# Minibinder design against a Biomphalaria phospholipase A2

The target was the basic phospholipase A2 caudoxin-like protein from Biomphalaria, possibly a single domain of it: MRGLFLIALTLIGIHWGSSLGNELEAPERGKRNAHQLCTLIFRYTRRGCLAYSAYGCFCGLRSWGSDPVDGSDSCCKQHDRCFGNLGVRNVPLVTYSYDCNGPASCYCTNEDRSSVKYKSCLCDIELASCLKRNKDSYNRRYFWYRRSNCE

The starting design was a helical minibinder of 93 residues: MDEIDRKFKEYLKRASKEKGGGEEAFKKFLKAAEAFKDDPESFIEFLRSRGEELNDEGLDLAESIDEVFAEKIEKYGNVEELKVLFKLFSEIF

Here is the predicted structure of the unmutated complex.
């Protein structure tokens, strides 16, 4: 088991390092705090973030395709664009501040409203809000959706 | 690959029939996620390749796994037990 793990790590590093300009990022330097995002998604939708981790074509690691499969998937596409506009790939771990007035009524509280922290918070709250608006059309047929179905 | 797929489907079918199956399934899901802890892209491909093969019982169990995960986040927050999933999801979302 240990030996297989080491071999897998070597291959993974080679695979992701195919572009000389784009090195693999350290695990502790992830782009965002998934704990905060998962908490917001559950707070707004009453579904855990696993329900959206590989949903449709845009929820989770992006699949290539022209159109999202439904409203929830469209929310994830918009969230990808929101984060893309911030250059999140070049930012280490992002932890932001927010408060809530109710189950699905949260707002960002980082003092510097031009910061990546504040803007990341806005992206995540908008995702959670969008997923809530679309939760009644959530379809389990798109759960862990095969990439080949996305065109 | 067929043997792995067959065993996974048999597990889902058995677990969906067992009382408390969501907690046990979550523990097994965590063990599977540990194997991918530094490889979020392969983790997502593993999930996506399995999802089309889930019947209603398998989907019920997957939802139970998600419910257990959400309950642990709400009750315990960012604890060590959940670290591997938060690490993977930080790269996925």
């Amino acid at each position: 088991m240990r030996g297989l793990f080491l071999i897998a790590l070597t291959l993974i590093g080679i695979h992701w390092g195919s572009s000389l300009g784009n090195e693999l990022e350290a695990p502790e330097r992830g782009k965002r705090n998934a704990h905060q995002l998962c908490t917001l998604i559950f707070r707004y939708t009453r579904r855990g973030c696993l329900a959206y981790s590989a949903y449709g074509c845009f929820c989770g690691l992006r699949s290539w395709g022209s159109d999202p499969v439904d409203g929830s998937d469209s929310c994830c596409k918009q969230h990808d664009r929101c984060f893309g506009n911030l250059g999140v790939r070049n930012v280490p771990l992002v932890t932001y501040s927010y408060d809530c007035n109710g189950p699905a009524s949260c707002y960002c509280t980082n003092e510097d409203r031009s910061s990546v922290k504040y803007k990341s918070c806005l992206c995540d709250i908008e995702l959670a809000s969008c997923l809530k608006r679309n939760k009644d059309s959530y379809n389990r047929r798109y759960f862990w959706y095969r990439r080949s179905n996305c065109e | 690959m067929d043997e792995i797929d067959r065993k996974f489907k048999e597990y889902l079918k058995r677990a969906s029939k067992e009382k408390g199956g969501g907690e046990e399934a979550f523990k097994k899901f965590l063990k599977a996620a540990e194997a991918f802890k530094d490889d979020p892209e392969s983790f997502i491909e593993f999930l996506r390749s399995r999802g089309e093969e889930l019947n209603d019982e398998g989907l019920d169990l997957a939802e139970s796994i998600d419910e257990v995960f959400a309950e642990k986040i709400e009750k315990y927050g960012n604890v060590e037990e959940l670290k591997v999933l938060f690490k993977l999801f930080s790269e996925i979302f």

## The site

On the target, a helix bearing His35, Cys38 and Phe42 lay beside the stretch from Gly48 to Ala54. Farther along came Leu61 and a patch where aromatic Phe143, Trp144 and Tyr145 sat among Arg140, Arg146 and Arg147. The binder covered this surface mainly with helices 3, 4 and 5. All structures and binding effects described here are model predictions, and experiments might show otherwise.

## From the aromatic patch to the His35 helix

Trial 1 was S49D + L54F. Ser49, in binder helix 3, made a backbone hydrogen bond with the target's Arg146, and Leu54, in the following loop, lay against the target's Phe143 and Trp144. Predicted affinity decreased sharply. The binder shifted, Asp49 only grazed the arginine, and Phe54 kept Trp144 but lost Phe143. The bulkier ring may have fitted poorly, though either swap could have been responsible.

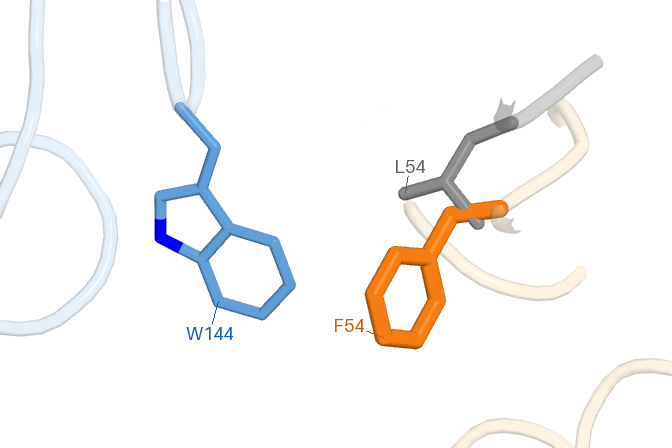
L54F beside the target's Trp144, with the old binder overlaid on the new pose, the old side chain gray, the new one orange and target residues blue. Dashes in these pictures mark polar contacts in a single prediction; some don't hold up in repeat predictions, and the text doesn't count them.

Trial 2 made I73L + S90D. Ile73, in helix 4, only brushed the target's His35, Cys38 and Thr39, while Ser90, in helix 5, hydrogen-bonded to the target backbone at Arg32 and Ala34. The pair increased predicted affinity and was carried forward. Leu73 packed against Cys38 and Thr39, Asp90 stayed bonded to the same backbone stretch, and binder Glu91 gained a salt bridge to the target's Lys31. Leucine's reach and the added negative charge near basic residues may both have helped.

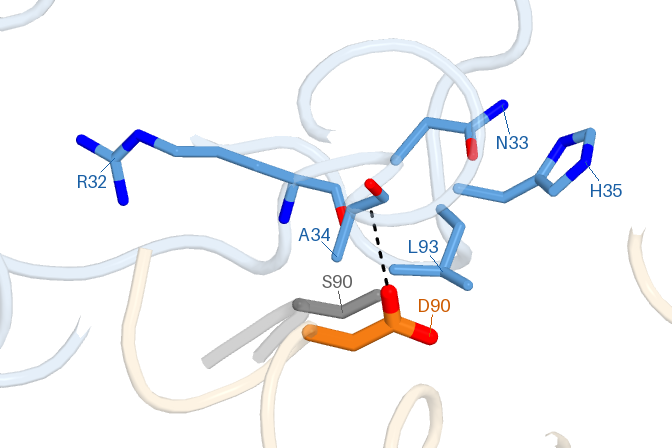
S90D with the target's Arg32, Asn33, Ala34 and His35.

In trial 3, D66M + F93G changed helix 4 and the binder's C-terminus. Asp66 hydrogen-bonded to the target backbone at Gly48 and Leu50, and Phe93 nestled against the target's Leu37, Cys49, Tyr52 and Ser53. A large decrease in predicted affinity followed, and the variant could not be placed reliably. Methionine cannot reproduce a carboxylate's hydrogen bonds and glycine has no side chain to bury, so either loss could have been decisive.

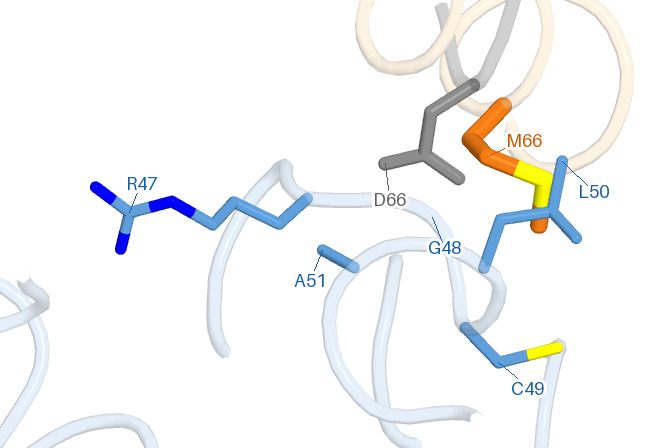
D66M near target residues Arg47 to Ala51, with the variant overlaid on the earlier pose.

Trial 4, E91D + I92N, altered the end of helix 5, where Glu91 paired with the target's Lys31 and Ile92 rested on its Gly60. Predicted affinity decreased steeply. The pose moved, and neither new residue kept a stable contact. Aspartate may have been too short for the lysine, and asparagine too polar to replace isoleucine.

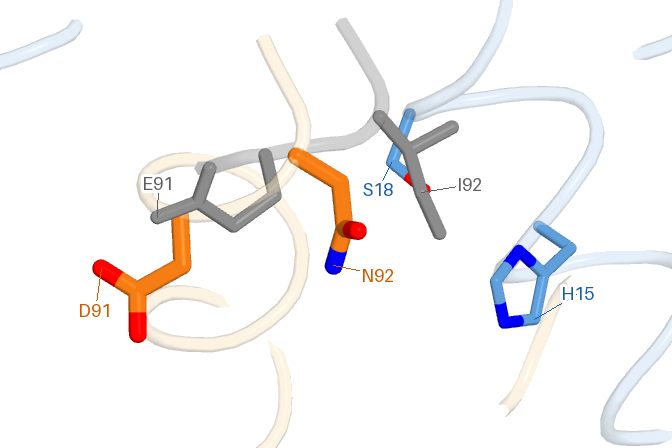
E91D + I92N with the target's His15 and Ser18, the old binder overlaid on the new pose.

Trial 5 introduced A70L + N78P. Ala70, in helix 4, touched the target's Phe42, and the loop residue Asn78 met its His35 through packing and a backbone hydrogen bond. The result was a large decrease in predicted affinity. Leu70 reached Cys38 as well as Phe42, but Pro78 left the target, and the shifted binder lost the salt bridge from its Glu63 to the target's Arg140. Crowding by leucine or a loop reshaped by proline could explain this.

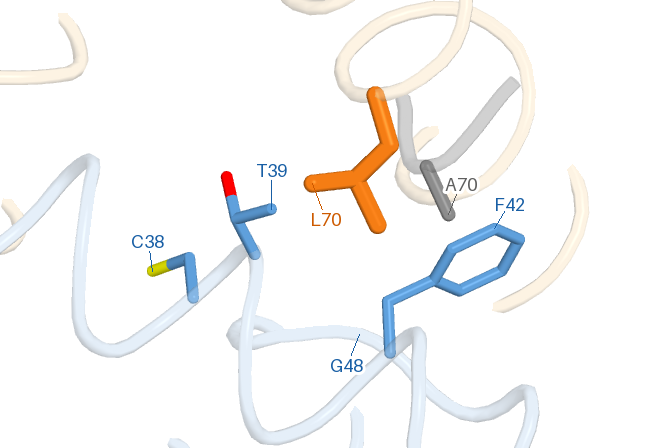
A70L among the target's Cys38, Thr39, Phe42 and Gly48.

## Helix 3 against Trp144 and the arginines

Trial 6 was the single swap R50V, at a helix 3 position with no lasting target contact. Predicted affinity increased, and this became the best design so far. Val50 packed on the target's Trp144, while binder Glu63 added packing against the target's Arg140 and Phe143. A compact hydrophobic group probably suited the indole ring, and removing a positive charge near the target's arginines may also have helped.

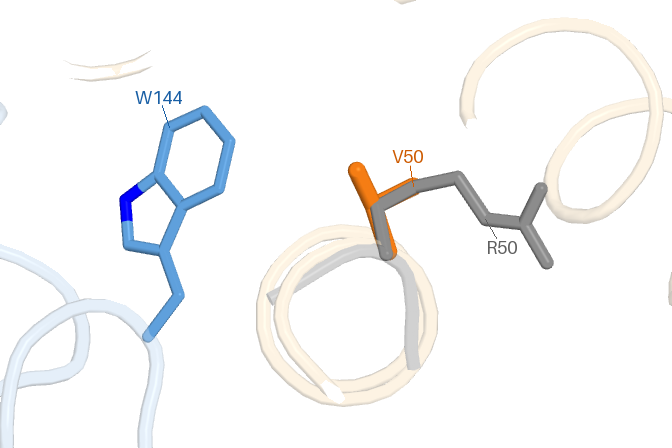
R50V next to the target's Trp144.

Trial 7 reversed a charge with R48E. Binder Arg48 lay on the target's Ala54 and Tyr145 and hydrogen-bonded to the backbone of Gly56 and Tyr145. Predicted affinity was essentially unchanged, so the swap was not kept. Glu48 formed salt bridges with the target's Arg62, Arg146 and Arg147, but the backbone bonds disappeared, as did binder Glu45's bridge to Arg147. The gains and losses apparently cancelled.

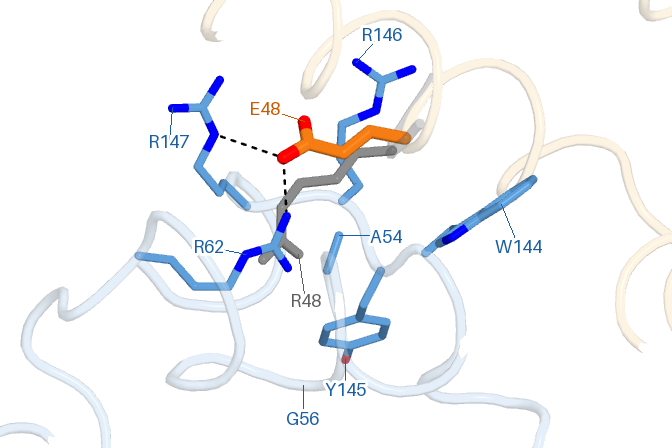
R48E with the target's Ala54, Gly56, Arg62 and Trp144 to Arg147.

Trial 8 combined I44S + F89L. Ile44, in helix 3, touched the target's Leu61, and Phe89, in helix 5, covered its Cys38, Cys49 and Leu50. Predicted affinity increased, and both swaps were retained. Ser44 stayed against Leu61 and added a hydrogen bond to the target's Arg147, while Leu89 packed only on Leu50. Binder Asp66 and Ile92 gained hydrogen bonds to the target backbone at Cys49 and Leu61, respectively, suggesting that smaller side chains let the surfaces settle together.

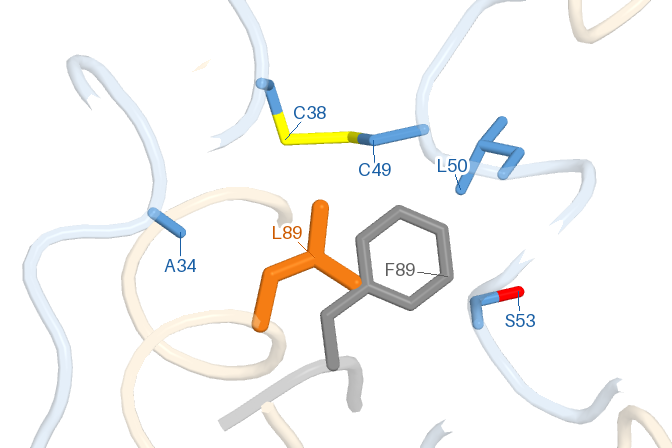
F89L with the target's Ala34, Cys38, Cys49, Leu50 and Ser53.

## Helix 4 and the surfaces around Leu50

Trial 9 tested F29L + A70G. Phe29, in helix 2, spanned the target's Leu50 and Trp144, and Ala70 sat against its Phe42. This combination decreased predicted affinity. Leu29 lost Trp144 and hardly reached Leu50, while Gly70 only skimmed Phe42 and Gly48. Both swaps removed hydrophobic surface, and glycine may also have loosened the helix.

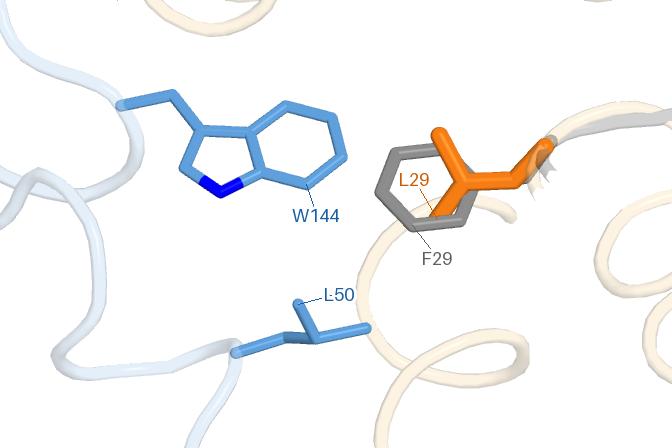
F29L beside the target's Leu50 and Trp144.

Trial 10 paired G51I + L73V. Gly51, at the end of helix 3, was in faint contact with the target's Trp144, and Leu73 packed on its Cys38. Predicted affinity decreased greatly, and the binder adopted a different pose. There, Ile51 lay on the target's Phe143 and Trp144, and Val73 on His35. Isoleucine may have disrupted a turn that favors glycine, or valine may have been too short to reach Cys38.

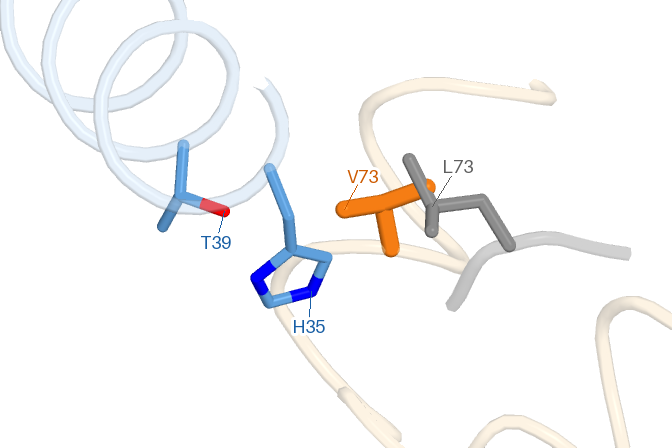
L73V with the target's His35 and Thr39, the old binder overlaid on the new pose.

In trial 11 the swaps were E41I + D66P. Glu41, in helix 3, leaned on the target's Leu61, and Asp66 by then hydrogen-bonded along the target backbone from Gly48 to Ala51. Predicted affinity suffered a large decrease, and no dependable pose emerged. Like methionine earlier, proline lacked the carboxylate for those bonds, and it could also have distorted helix 4. The shared loss pointed to Asp66, although it was never changed alone.

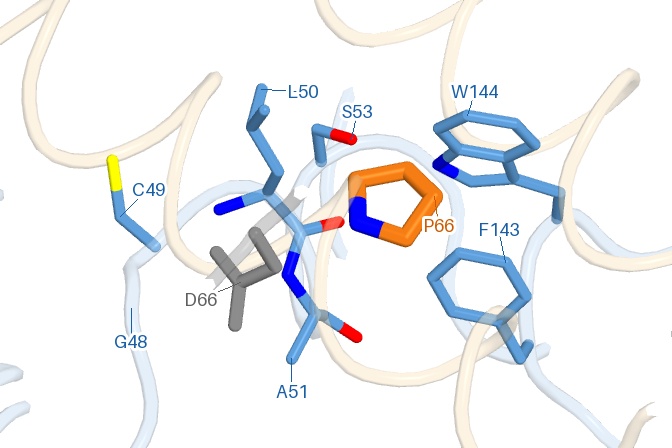
D66P near the target's Gly48 to Ala51, Phe143 and Trp144, with the variant overlaid on the earlier pose.

Trial 12 was L47Y + A70T. Leu47, in helix 3, fitted against the target's Ser53, Ala54 and Trp144, with Ala70 still on its Phe42. Predicted affinity decreased. Tyr47 hydrogen-bonded to Ser53 but left Ala54, and Thr70 touched both Phe42 and Gly48. Meanwhile, binder Phe29 lost the target's Leu50, and binder Glu41 and Ser44 lost its Leu61. The added bulk may have pushed neighboring contacts apart.

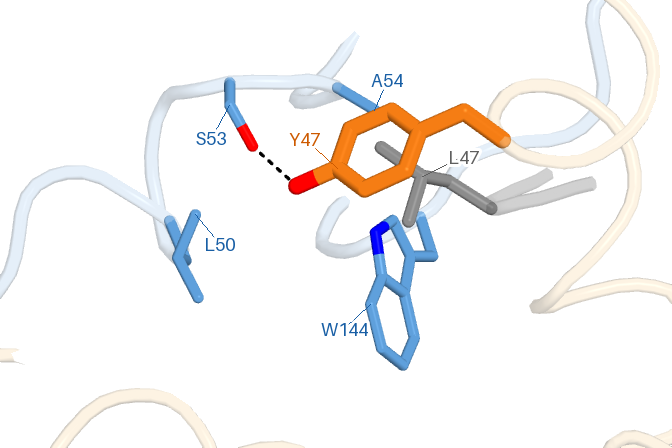
L47Y among the target's Leu50, Ser53, Ala54 and Trp144.

Trial 13 made E52I + D60P. The loop residue Glu52 formed a salt bridge with the target's Arg146, and Asp60, in helix 4, formed one with its Arg140. Predicted affinity decreased sharply, leaving the binder's placement uncertain. Neither replacement could pair with arginine, and proline may also have strained the helix, so the cause could lie at either position.

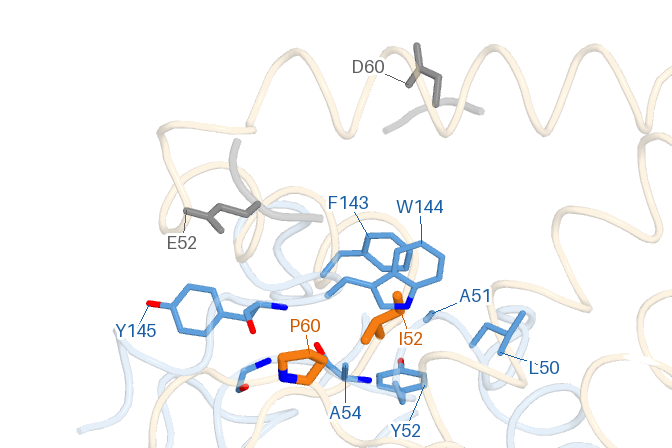
E52I + D60P with target residues including Leu50, Ala54, Phe143 and Trp144, the variant overlaid on the earlier pose.

## Helix 3 between Leu61 and Arg147

Trial 14 tried S42W + R48M, both in helix 3. Ser42 had no regular target contact. Arg48 hydrogen-bonded to the target backbone at Gly56, Leu61 and Tyr145, but sat near the like-charged Arg147. Predicted affinity stayed about level, and the pair was set aside. Trp42 found no lasting partner, and Met48 packed along the target's Tyr145, Arg146 and Arg147. As with glutamate here, new contacts and relief from charge repulsion may have offset the lost hydrogen bonds.

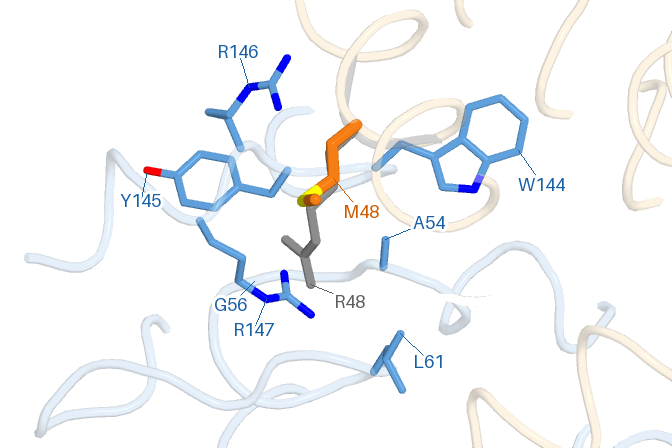
R48M with the target's Ala54, Gly56, Leu61 and Trp144 to Arg147.

Trial 15 shortened two side chains with E41T + E52D. Glu41 touched the target's Leu61, and Glu52 paired with its Arg146. There was no clear change in predicted affinity, and the best design so far stood. Thr41 scarcely reached Leu61, suggesting that this contact contributed little. Asp52 preserved the salt bridge, so charge probably mattered more than length there.

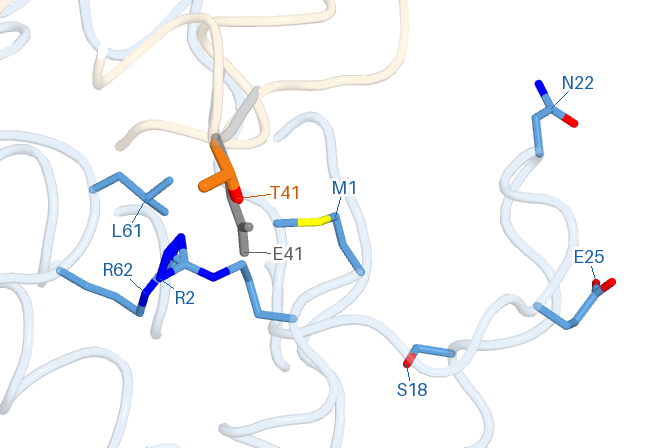
E41T with target residues including Leu61 and Arg62.

Trial 16 used S44Y + L47I. Ser44 touched the target's Leu61 and hydrogen-bonded to its Arg147, while Leu47 lay on its Ser53, Ala54 and Trp144. These swaps decreased predicted affinity. Tyr44 spread over the target's Ala54, Gly60 and Leu61 without the Arg147 bond, and Ile47 lost Ser53. Binder Arg48 also lost its bond to the target's Gly56, so the large ring or isoleucine's different branching may have unsettled helix 3.

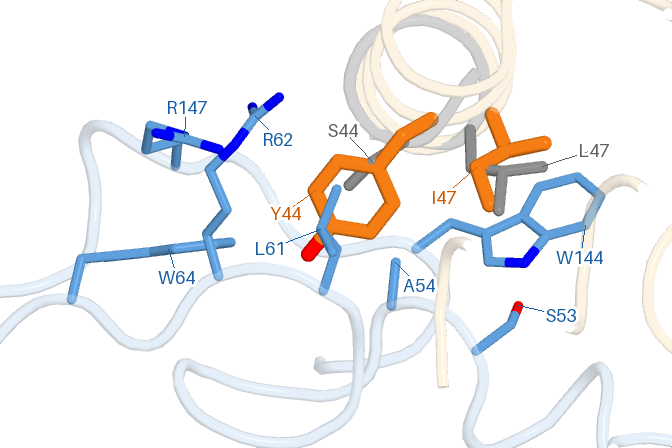
S44Y + L47I with the target's Ser53, Ala54, Leu61, Trp144 and Arg147.

Trial 17 brought together L47Q + N78V. Leu47 occupied the same spot by the target's Ser53, Ala54 and Trp144, and Asn78 rested on its His35. The decrease in predicted affinity was large. In a shifted pose, Gln47 kept only Trp144, Val78 remained on His35, and binder Glu45 lost its bridge to the target's Arg147. Like tyrosine and isoleucine, glutamine reproduced only part of leucine's fit, though valine may also have disturbed its loop.

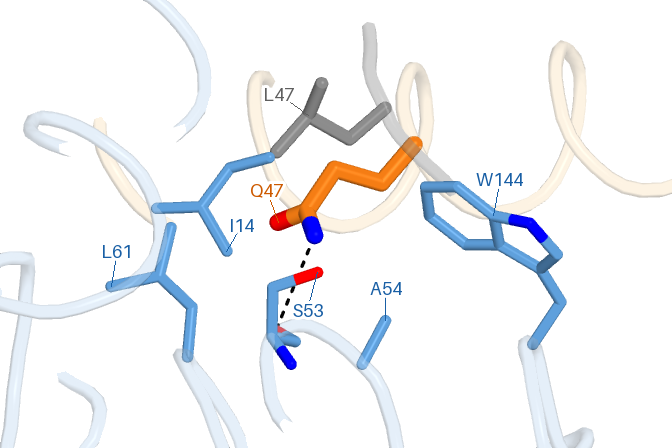
L47Q with the target's Ser53, Ala54, Leu61 and Trp144, the old binder overlaid on the new pose.

## The whole interface

The best design overall came from trial 8 and carried I44S + R50V + I73L + F89L + S90D. Its predicted affinity showed a large increase over the start, and its interface was modelled with confidence.

Its sequence was: MDEIDRKFKEYLKRASKEKGGGEEAFKKFLKAAEAFKDDPESFSEFLRSVGEELNDEGLDLAESIDEVFAEKLEKYGNVEELKVLFKLLDEIF

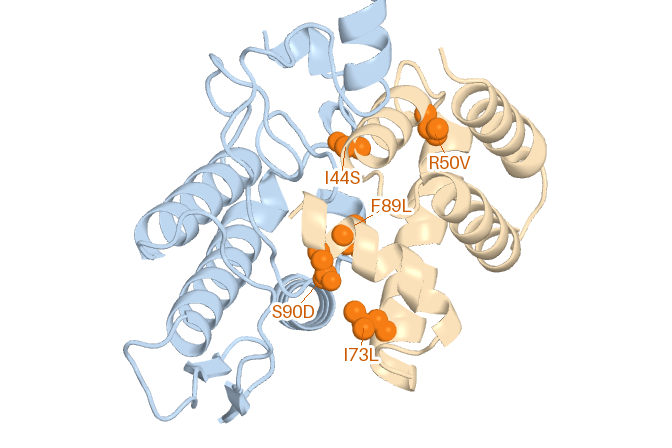
The complete complex, with the target pale blue, the binder pale orange and side chains that differ from the start as orange spheres.

## What the target wants

The predictions favored well-fitted hydrophobic side chains around the target's Leu50 and Trp144, supplied by binder Phe29, Leu47, Val50 and Leu89. Of these, only valine's benefit was shown by a single swap, so advice on the others is less certain. Toward the target's Cys38 and Phe42, the predictions favored leucine at binder position 73 and alanine at 70, with Phe93 covering the target's Leu37 and Tyr52.

The favored polar contacts were binder Asp66 against the target's Gly48 to Ala51 backbone, Asp90 near its Ala34, and a small serine at 44 reaching its Arg147. Acidic binder residues at 45, 52, 60, 63 and 91 met the target's arginines and Lys31. Binder position 48 accepted arginine, glutamate or methionine, position 41 tolerated threonine, and position 52 took either acid.

The predictions argued against pairs of swaps that removed Asp66, stripped the acids at 52 and 60, replaced Leu47, Ala70 or Asn78, or put proline in helix 4. Added bulk at binder positions 44, 51 and 54 and shortened side chains at 29, 73, 91 and 93 also accompanied decreases in predicted affinity, as did a polar residue at 92. New contacts tended to help only when the binder kept its pose and the packing around them.